Scientist: The target is bacterial large ribosomal subunit protein uL29: MKNYELREMDIAELKLQLQELNRTMFNLRYQKITNRLENNLRIRDVRREIARVNTIITEKTKSVERKA

The starting binder is a nanobody, numbered sequentially along its chain: QVQLQESGGGLVQAGGSLRLSCAASGRTSSLVLMAWFRQTPGKEREFVAAIDLDVGYTLYADSVKGRLTISRGNAKNTVSLQMNVLKPDDTAVYYCAADSEDSDRPLDYWGQGTQVTVSS

Folding the sequences together gives this model.
């Protein structure tokens, strides 16, 4: 998902996206430990996506704190 | 870097229960998943259960669903395997394993194993 698409989401939507990514990551790691994972780059890609979503959540949280 | 130590194995009668524990020491902050495997002589190691150390998702082999429960401790350094309604087929050496976010290789860390023996 592109950064502009993530930045259009509110914090609640981003947290739901993060839950989906965490479940995907767990399934990929399970595939890795059972030798069923064909492409380790998928783990790297999901890790990067989790980091992007967390960064955007932090940015949006800081914006709310400044208004308060 | 990470050392794993199992405990809690032993001899139990069929239908009984055991609780295995695995303690991780060393650089445990990078651990993301811990798992239990088991092995009988002459066979390959068999996946038993896994738990995500951050979020707590669990997964079980079909052969143990409903009887075995994996759980994690307060920190990312301890997991347990509660084993109920044990069968002779559950007799094996049980290994704790861990995966780290810093490694592309599956399951870099393994314990020494603990023997579980289920008698008829």
């Amino acid at each position: 998902m592109k950064n502009y698409e993530l930045r259009e989401m509110d914090i609640a939507e981003l947290k739901l996206q993060l839950q989906e990514l965490n479940r995907t990551m767990f399934n990929l790691r399970y595939q890795k430990i059972t030798n069923r994972l064909e492409n380790n780059l998928r783990i790297r890609d999901v890790r990067r996506e989790i980091a992007r979503v967390n960064t955007i959540i932090t940015e949006k949280t800081k914006s709310v704190e400044r208004k308060a | 870097q990470v050392q794993l130590q199992e405990s809690g194995g032993g001899l139990v009668q069929a239908g009984g229960s055991l609780r295995l524990s695995c303690a991780a020491s060393g650089r445990t902050s990078s651990l993301v998943l811990m798992a239990w495997f088991r092995q009988t002589p002459g066979k390959e190691r068999e996946f038993v259960a896994a738990i995500d150390l951050d979020v707590g998702y669990t997964l079980y082999a079909d052969s143990v669903k409903g009887r075995l429960t994996i759980s994690r401790g307060n920190a990312k350094n301890t997991v347990s395997l509660q084993m109920n309604v044990l069968k002779p087929d559950d007799t094996a050496v049980y290994y704790c394993a861990a995966d780290s976010e810093d490694s592309d290789r599956p399951l870099d860390y393994w314990g020494q194993g603990t023997q579980v023996t289920v008698s008829s």

Where do they meet?

Colleague: On a helical surface where the target's Phe26, Tyr30 and Ile33 lie among polar and basic residues, including Asn22, Arg23, Arg29 and Lys32. All structures and binding effects here are predictions from modelled interfaces, not measurements. Each round makes substitutions in the parent, the best binder so far.

Scientist: In CDR2, Tyr57 rests on the target's Asn22, Arg23 and Phe26, and Leu59 on its Phe26 and Tyr30. Which way does binding move with aspartate in place of Tyr57 and serine in place of Leu59?

Colleague: Downward, by prediction, with no reliable pose. Two small polar side chains probably leave the target's rings uncovered.

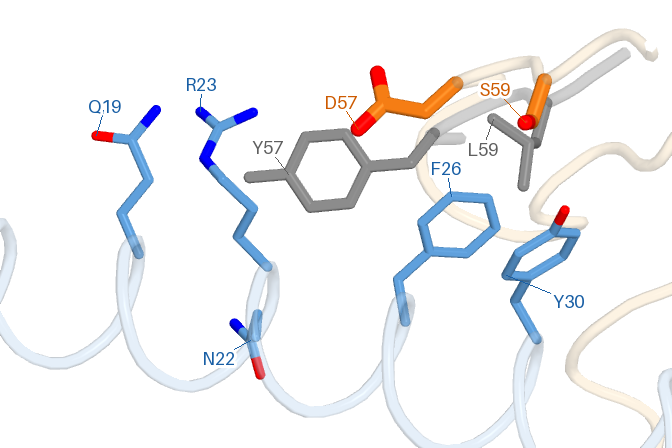
Aspartate 57 and serine 59 near target Phe26 and Tyr30, with old side chains gray, new ones orange and target residues blue. Only one of the repeated predictions is pictured each time, with dashes for its possible hydrogen bonds; the discussion ignores those that don't recur across predictions.

Scientist: Is binding preserved, improved or reduced with only lysine in place of Leu59, against those same rings?

Colleague: Improved, in the model, so this becomes the parent. Lysine keeps both contacts. Its hydrocarbon stem may cover the rings while its charged tip reaches water.

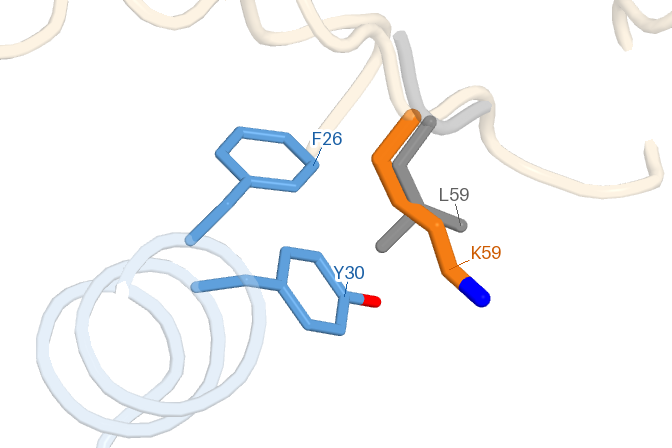
Lysine 59 with target Phe26 and Tyr30.

Scientist: Thr58 grazes the target's Phe26, and CDR3's Ser103 its Lys32. What would you anticipate from arginine in place of Thr58 and alanine in place of Ser103?

Colleague: Essentially no predicted change, so the parent stays. Both side chains remain peripheral, which probably explains it.

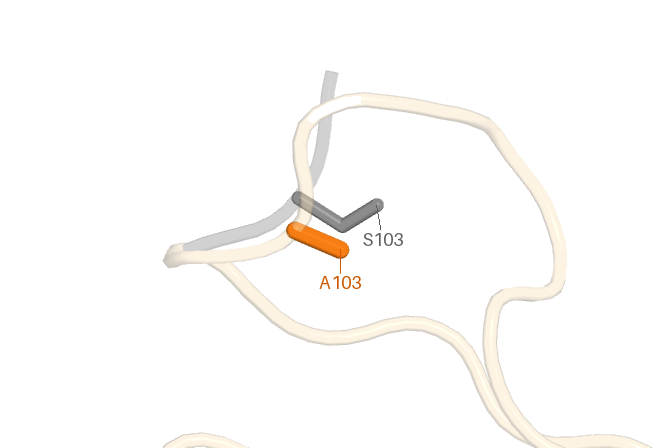
Alanine 103, with no target residue near enough to draw.

Scientist: Would histidine in place of Tyr57, over the target's Asn22, Arg23 and Phe26, loosen the hold?

Colleague: Yes, the modelled hold loosens. Histidine touches the same residues, but its smaller, more polar ring may cover them less well.

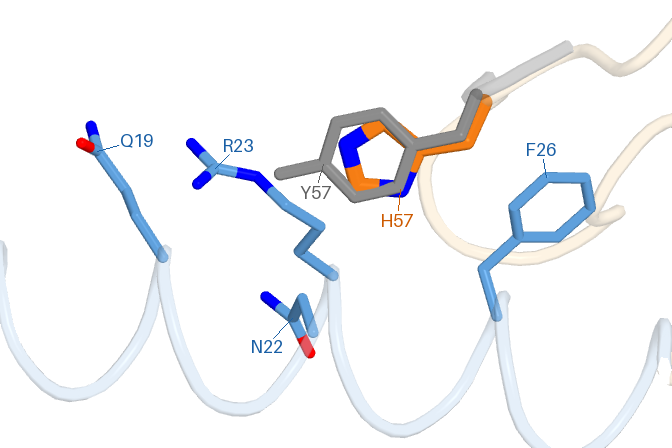
Histidine 57 with target Asn22, Arg23 and Phe26.

Scientist: CDR1's Val32 leans on the target's Arg29. What happens with glutamate in place of Val32 and tryptophan in place of both Tyr57 and Lys59, which share the target's Phe26?

Colleague: Predicted binding deteriorates. Glutamate forms salt bridges with the target's Arg29 and Arg47, and tryptophan 59 hydrogen-bonds to its Phe26 backbone. But the binder's Leu33, Asp52 and Val55 lose contacts, so the bulky rings may displace their neighbours.

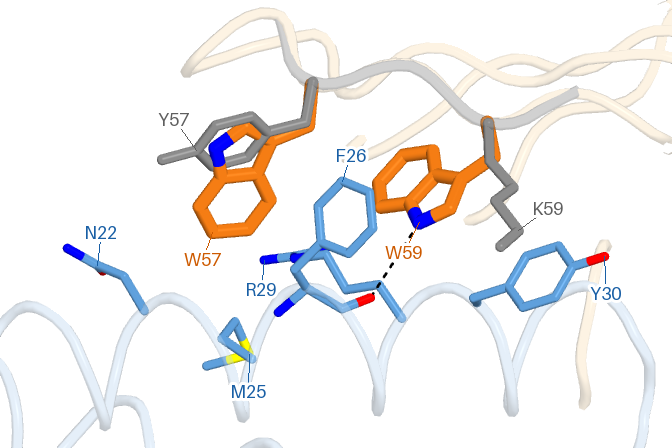
Tryptophans 57 and 59 near target Phe26 and Tyr30, with the old binder laid onto the new pose.

Scientist: The binder's Leu33 touches the target's Phe26, Arg29 and Ile33, and Val55 its Asn22. Is binding lost with isoleucine in place of Leu33 and phenylalanine in place of Val55?

Colleague: No, a gain is predicted, and both carry forward. Each keeps its partners, while a couple of contacts elsewhere disappear. Closer shape matching is plausible, but neither substitution can claim the credit alone.

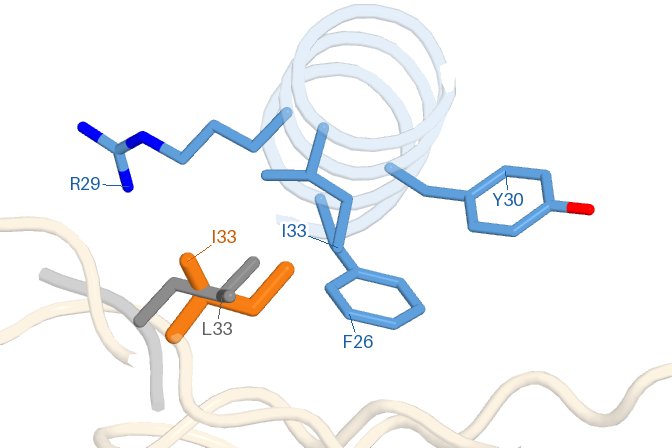
The binder's isoleucine 33 with target Phe26, Arg29, Tyr30 and Ile33.

Scientist: Val32 meets the target's Arg29, while in CDR3 Asp99 forms a salt bridge with its Lys32 and Leu107 touches its Ile33. Where does binding go with histidine in place of Val32, leucine in place of Asp99 and arginine in place of Leu107?

Colleague: Upward, computationally, and all three join the parent. Histidine stays on the target's Arg29, leucine lies against its Arg29 and Lys32, and arginine finds no lasting partner. The binder's Ile33 shifts from the target's Ile33 to its Tyr30. Packing along the stems of basic residues may outweigh the lost salt bridge.

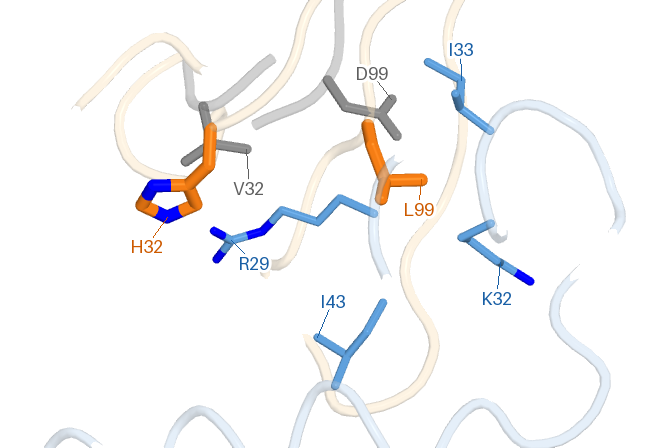
Leucine 99 and histidine 32 near target Arg29 and Lys32.

Scientist: His32 sits on the target's Arg29, Lys59 on its Phe26 and Tyr30, and Asp104 pairs with its Arg44. Is binding preserved, improved or reduced with valine in place of His32, leucine in place of Lys59 and proline in place of Asp104?

Colleague: Greatly reduced, by prediction, with no dependable pose. Two substitutions undo parts of earlier gains, and proline may distort CDR3, but their effects can't be separated.

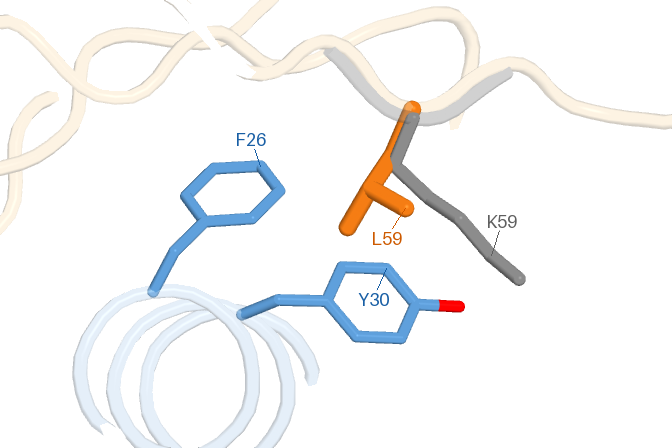
Leucine 59 near target Phe26 and Tyr30, with the variant laid onto the earlier pose.

Scientist: In CDR2, Asp52 presses on the target's Phe26, which Ala50 and Ile51 only brush. What would you anticipate from proline in place of Ala50, valine in place of Ile51 and tryptophan in place of Asp52?

Colleague: A steep predicted decline, and the model can't settle on a pose. Proline could disturb the strand, and tryptophan could crowd the site.

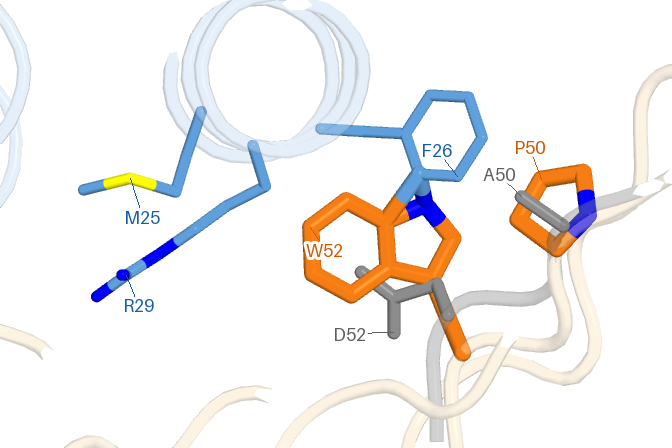
Tryptophan 52 and proline 50 near target Phe26 and Arg29.

Scientist: Phe55 and Tyr57 both touch the target's Asn22. Would leucine in place of Phe55 and arginine in place of Tyr57 loosen the hold?

Colleague: Yes, it is predicted to loosen. Leucine keeps that contact, but arginine meets only the target's Arg23 and Phe26. Losing two rings and bringing like charges together may both hurt.

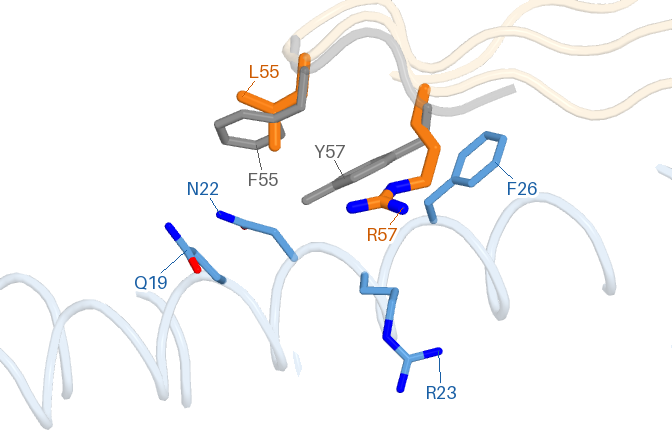
Arginine 57 and leucine 55 near target Asn22, Arg23 and Phe26.

Scientist: The binder's His32 and Ile33 flank the target's Arg29, and Tyr57 covers its Asn22, Arg23 and Phe26. What happens with asparagine in place of His32, proline in place of Ile33 and phenylalanine in place of Tyr57?

Colleague: Binding probably deteriorates, the model says. Phenylalanine keeps tyrosine's partners, but asparagine hardly reaches the target's Arg29 and proline lets go of its Tyr30. That suggests weaker CDR1 packing.

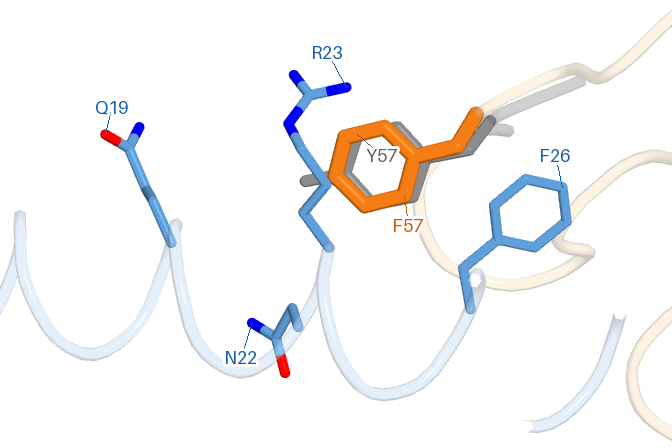
Phenylalanine 57 with target Asn22, Arg23 and Phe26.

Scientist: In CDR3, Ala97 touches the target's Ile33, and Asp104 bridges to its Arg44. Is binding lost with leucine in place of Ala97 and asparagine in place of Asp104?

Colleague: No, predicted binding is preserved, and the parent stays. The salt bridge goes, while leucines 97 and 99 both reach the target's Ile33. Either the bridge matters little or the packing compensates.

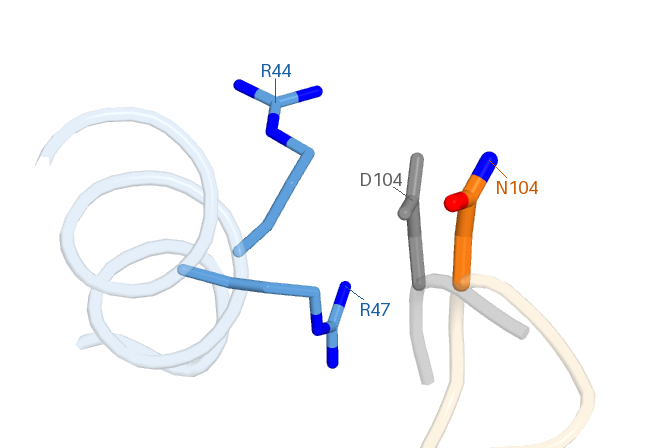
Asparagine 104 with target Arg44 and Arg47.

Scientist: Which way does binding move with only tyrosine in place of Asp52, against the target's Phe26?

Colleague: Sharply downward, in the prediction. Tyrosine keeps that contact and adds packing and a hydrogen bond with the target's Arg29, so the contacts don't explain the drop.

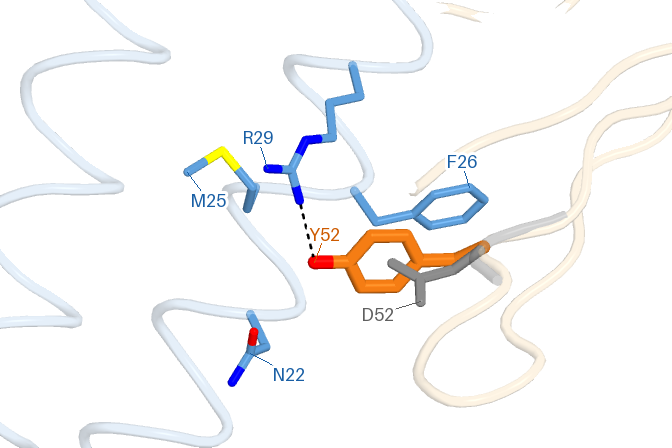
Tyrosine 52 with target Phe26 and Arg29.

Scientist: Ala50 skims the target's Phe26, while Tyr57 lies on its Asn22, Arg23 and Phe26. Is binding preserved, improved or reduced with isoleucine in place of Ala50 and glycine in place of Tyr57?

Colleague: Preserved, as modelled, and the parent is unchanged. Glycine gives up almost all contact, but isoleucine settles on the target's Phe26 and Tyr30, perhaps making up for the missing ring.

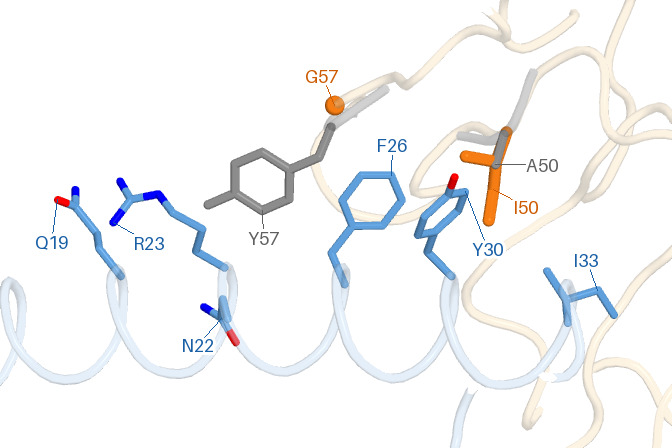
Glycine 57 and isoleucine 50 near target Phe26 and Tyr30.

Scientist: What would you anticipate from threonine in place of Asp52, beside the target's Phe26?

Colleague: A large predicted decline. Threonine still touches that ring, but the binder's Ile33 slips off the target's Phe26 and Tyr30. Since small and large replacements both fare badly, aspartate's charge or its shaping of the loop probably matters.

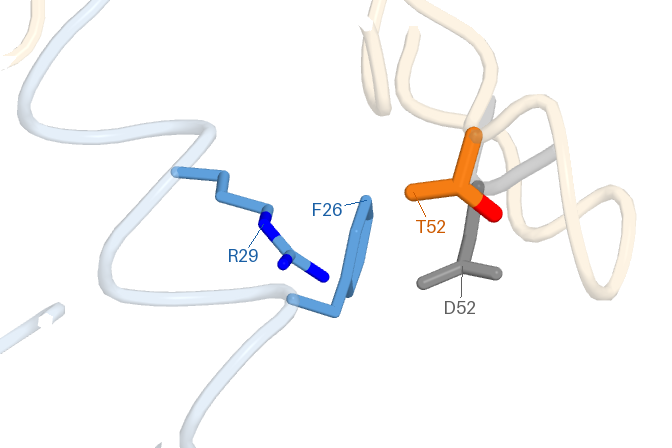
Threonine 52 with target Phe26 and Arg29.

Scientist: The binder's His32 contacts the target's Arg29, and its Ile33 the target's Phe26, Arg29 and Tyr30. Would valine in place of His32 and leucine in place of Ile33 loosen the hold?

Colleague: Yes, the computed hold weakens, although the binder's Asp52 and Asp54 gain salt bridges with the target's Arg29. Valine keeps its partner, but leucine trades the target's Tyr30 for its Ile33, possibly a poorer fit.

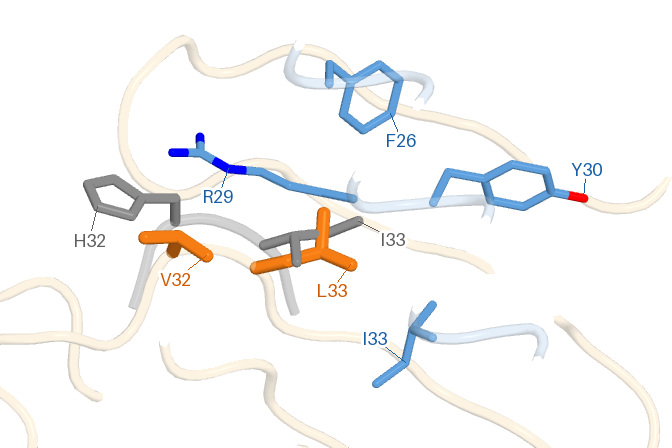
The binder's leucine 33 and valine 32 near target Phe26, Arg29 and Tyr30.

Scientist: What happens with arginine in place of Lys59, on the target's Phe26 and Tyr30?

Colleague: Predicted binding stays level, so lysine remains. Arginine touches both rings, presumably offering a similar long stem and charged tip.

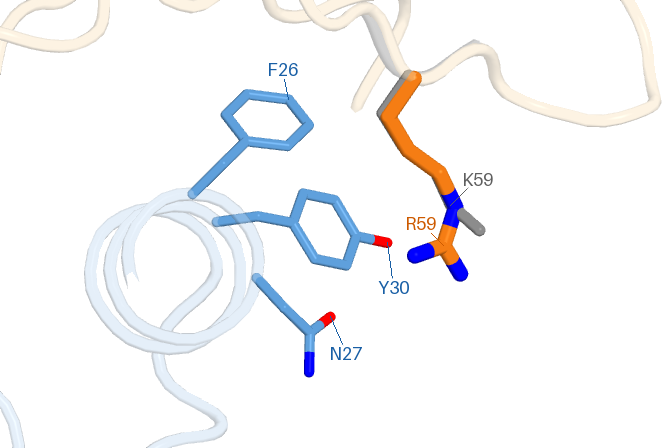
Arginine 59 with target Phe26 and Tyr30.

Scientist: Phe55 touches the target's Asn22, Ala97 its Ile33, and Leu99 its Arg29 and Lys32. Is binding lost with tyrosine in place of Phe55, glycine in place of Ala97 and phenylalanine in place of Leu99?

Colleague: Yes, predicted binding declines. Tyrosine adds a hydrogen bond to the target's Asn22, but glycine scarcely reaches its Ile33 and phenylalanine leaves its Arg29. Packing on the target's Ile43 and Arg44 also goes, suggesting that CDR3 sits less snugly.

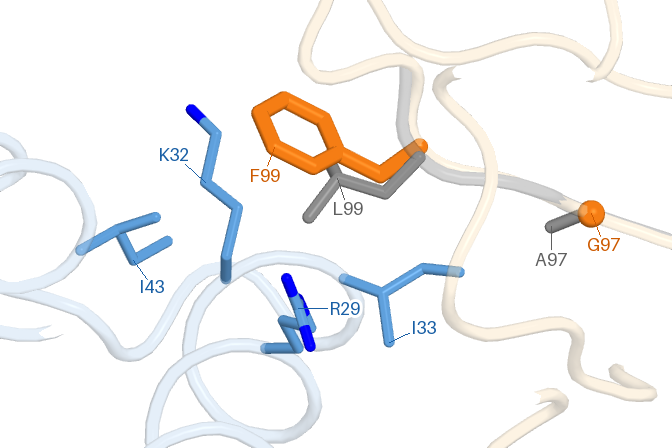
Phenylalanine 99 and glycine 97 near target Arg29, Lys32 and Ile33.

Scientist: Which design is best overall?

Colleague: The parent from round seven, with His32, Ile33, Phe55, Lys59, Leu99 and Arg107. It has a confidently modelled interface and is predicted to bind far better than the start: QVQLQESGGGLVQAGGSLRLSCAASGRTSSLHIMAWFRQTPGKEREFVAAIDLDFGYTKYADSVKGRLTISRGNAKNTVSLQMNVLKPDDTAVYYCAALSEDSDRPRDYWGQGTQVTVSS

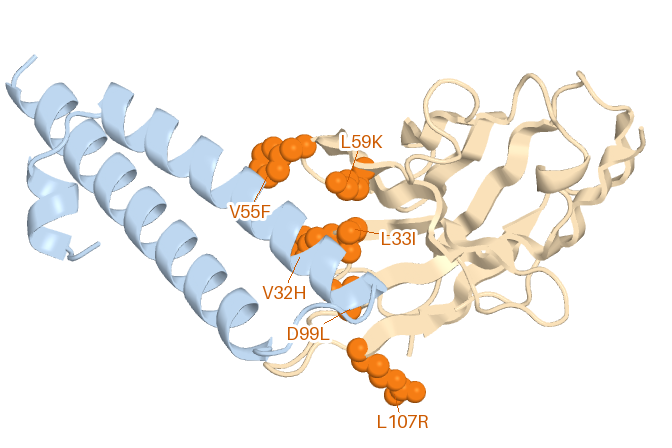
The final complex, with target pale blue, binder pale orange and changed side chains as orange spheres.

Scientist: What does this target want from a binder?

Colleague: The predictions favor surrounding its Phe26 and Tyr30 with the binder's Ile33, Asp52, Tyr57 and a long basic side chain at 59. Aspartate at 52 looks least replaceable, whereas losing Tyr57 is tolerated only alongside isoleucine at 50.

They also favor binder Phe55 on the target's Asn22, and binder His32 and Leu99 along its Arg29 and Lys32, though those gains come in combinations. The binder's framework Phe37 and Phe47 add hydrophobic cover around the target's Tyr30, Ile33 and Thr34, while its Glu101 and Asp104 pair with target arginines.

The modelling argues against replacing the binder's Asp52, thinning its CDR1 packing, or giving up close fit for extra salt bridges and hydrogen bonds.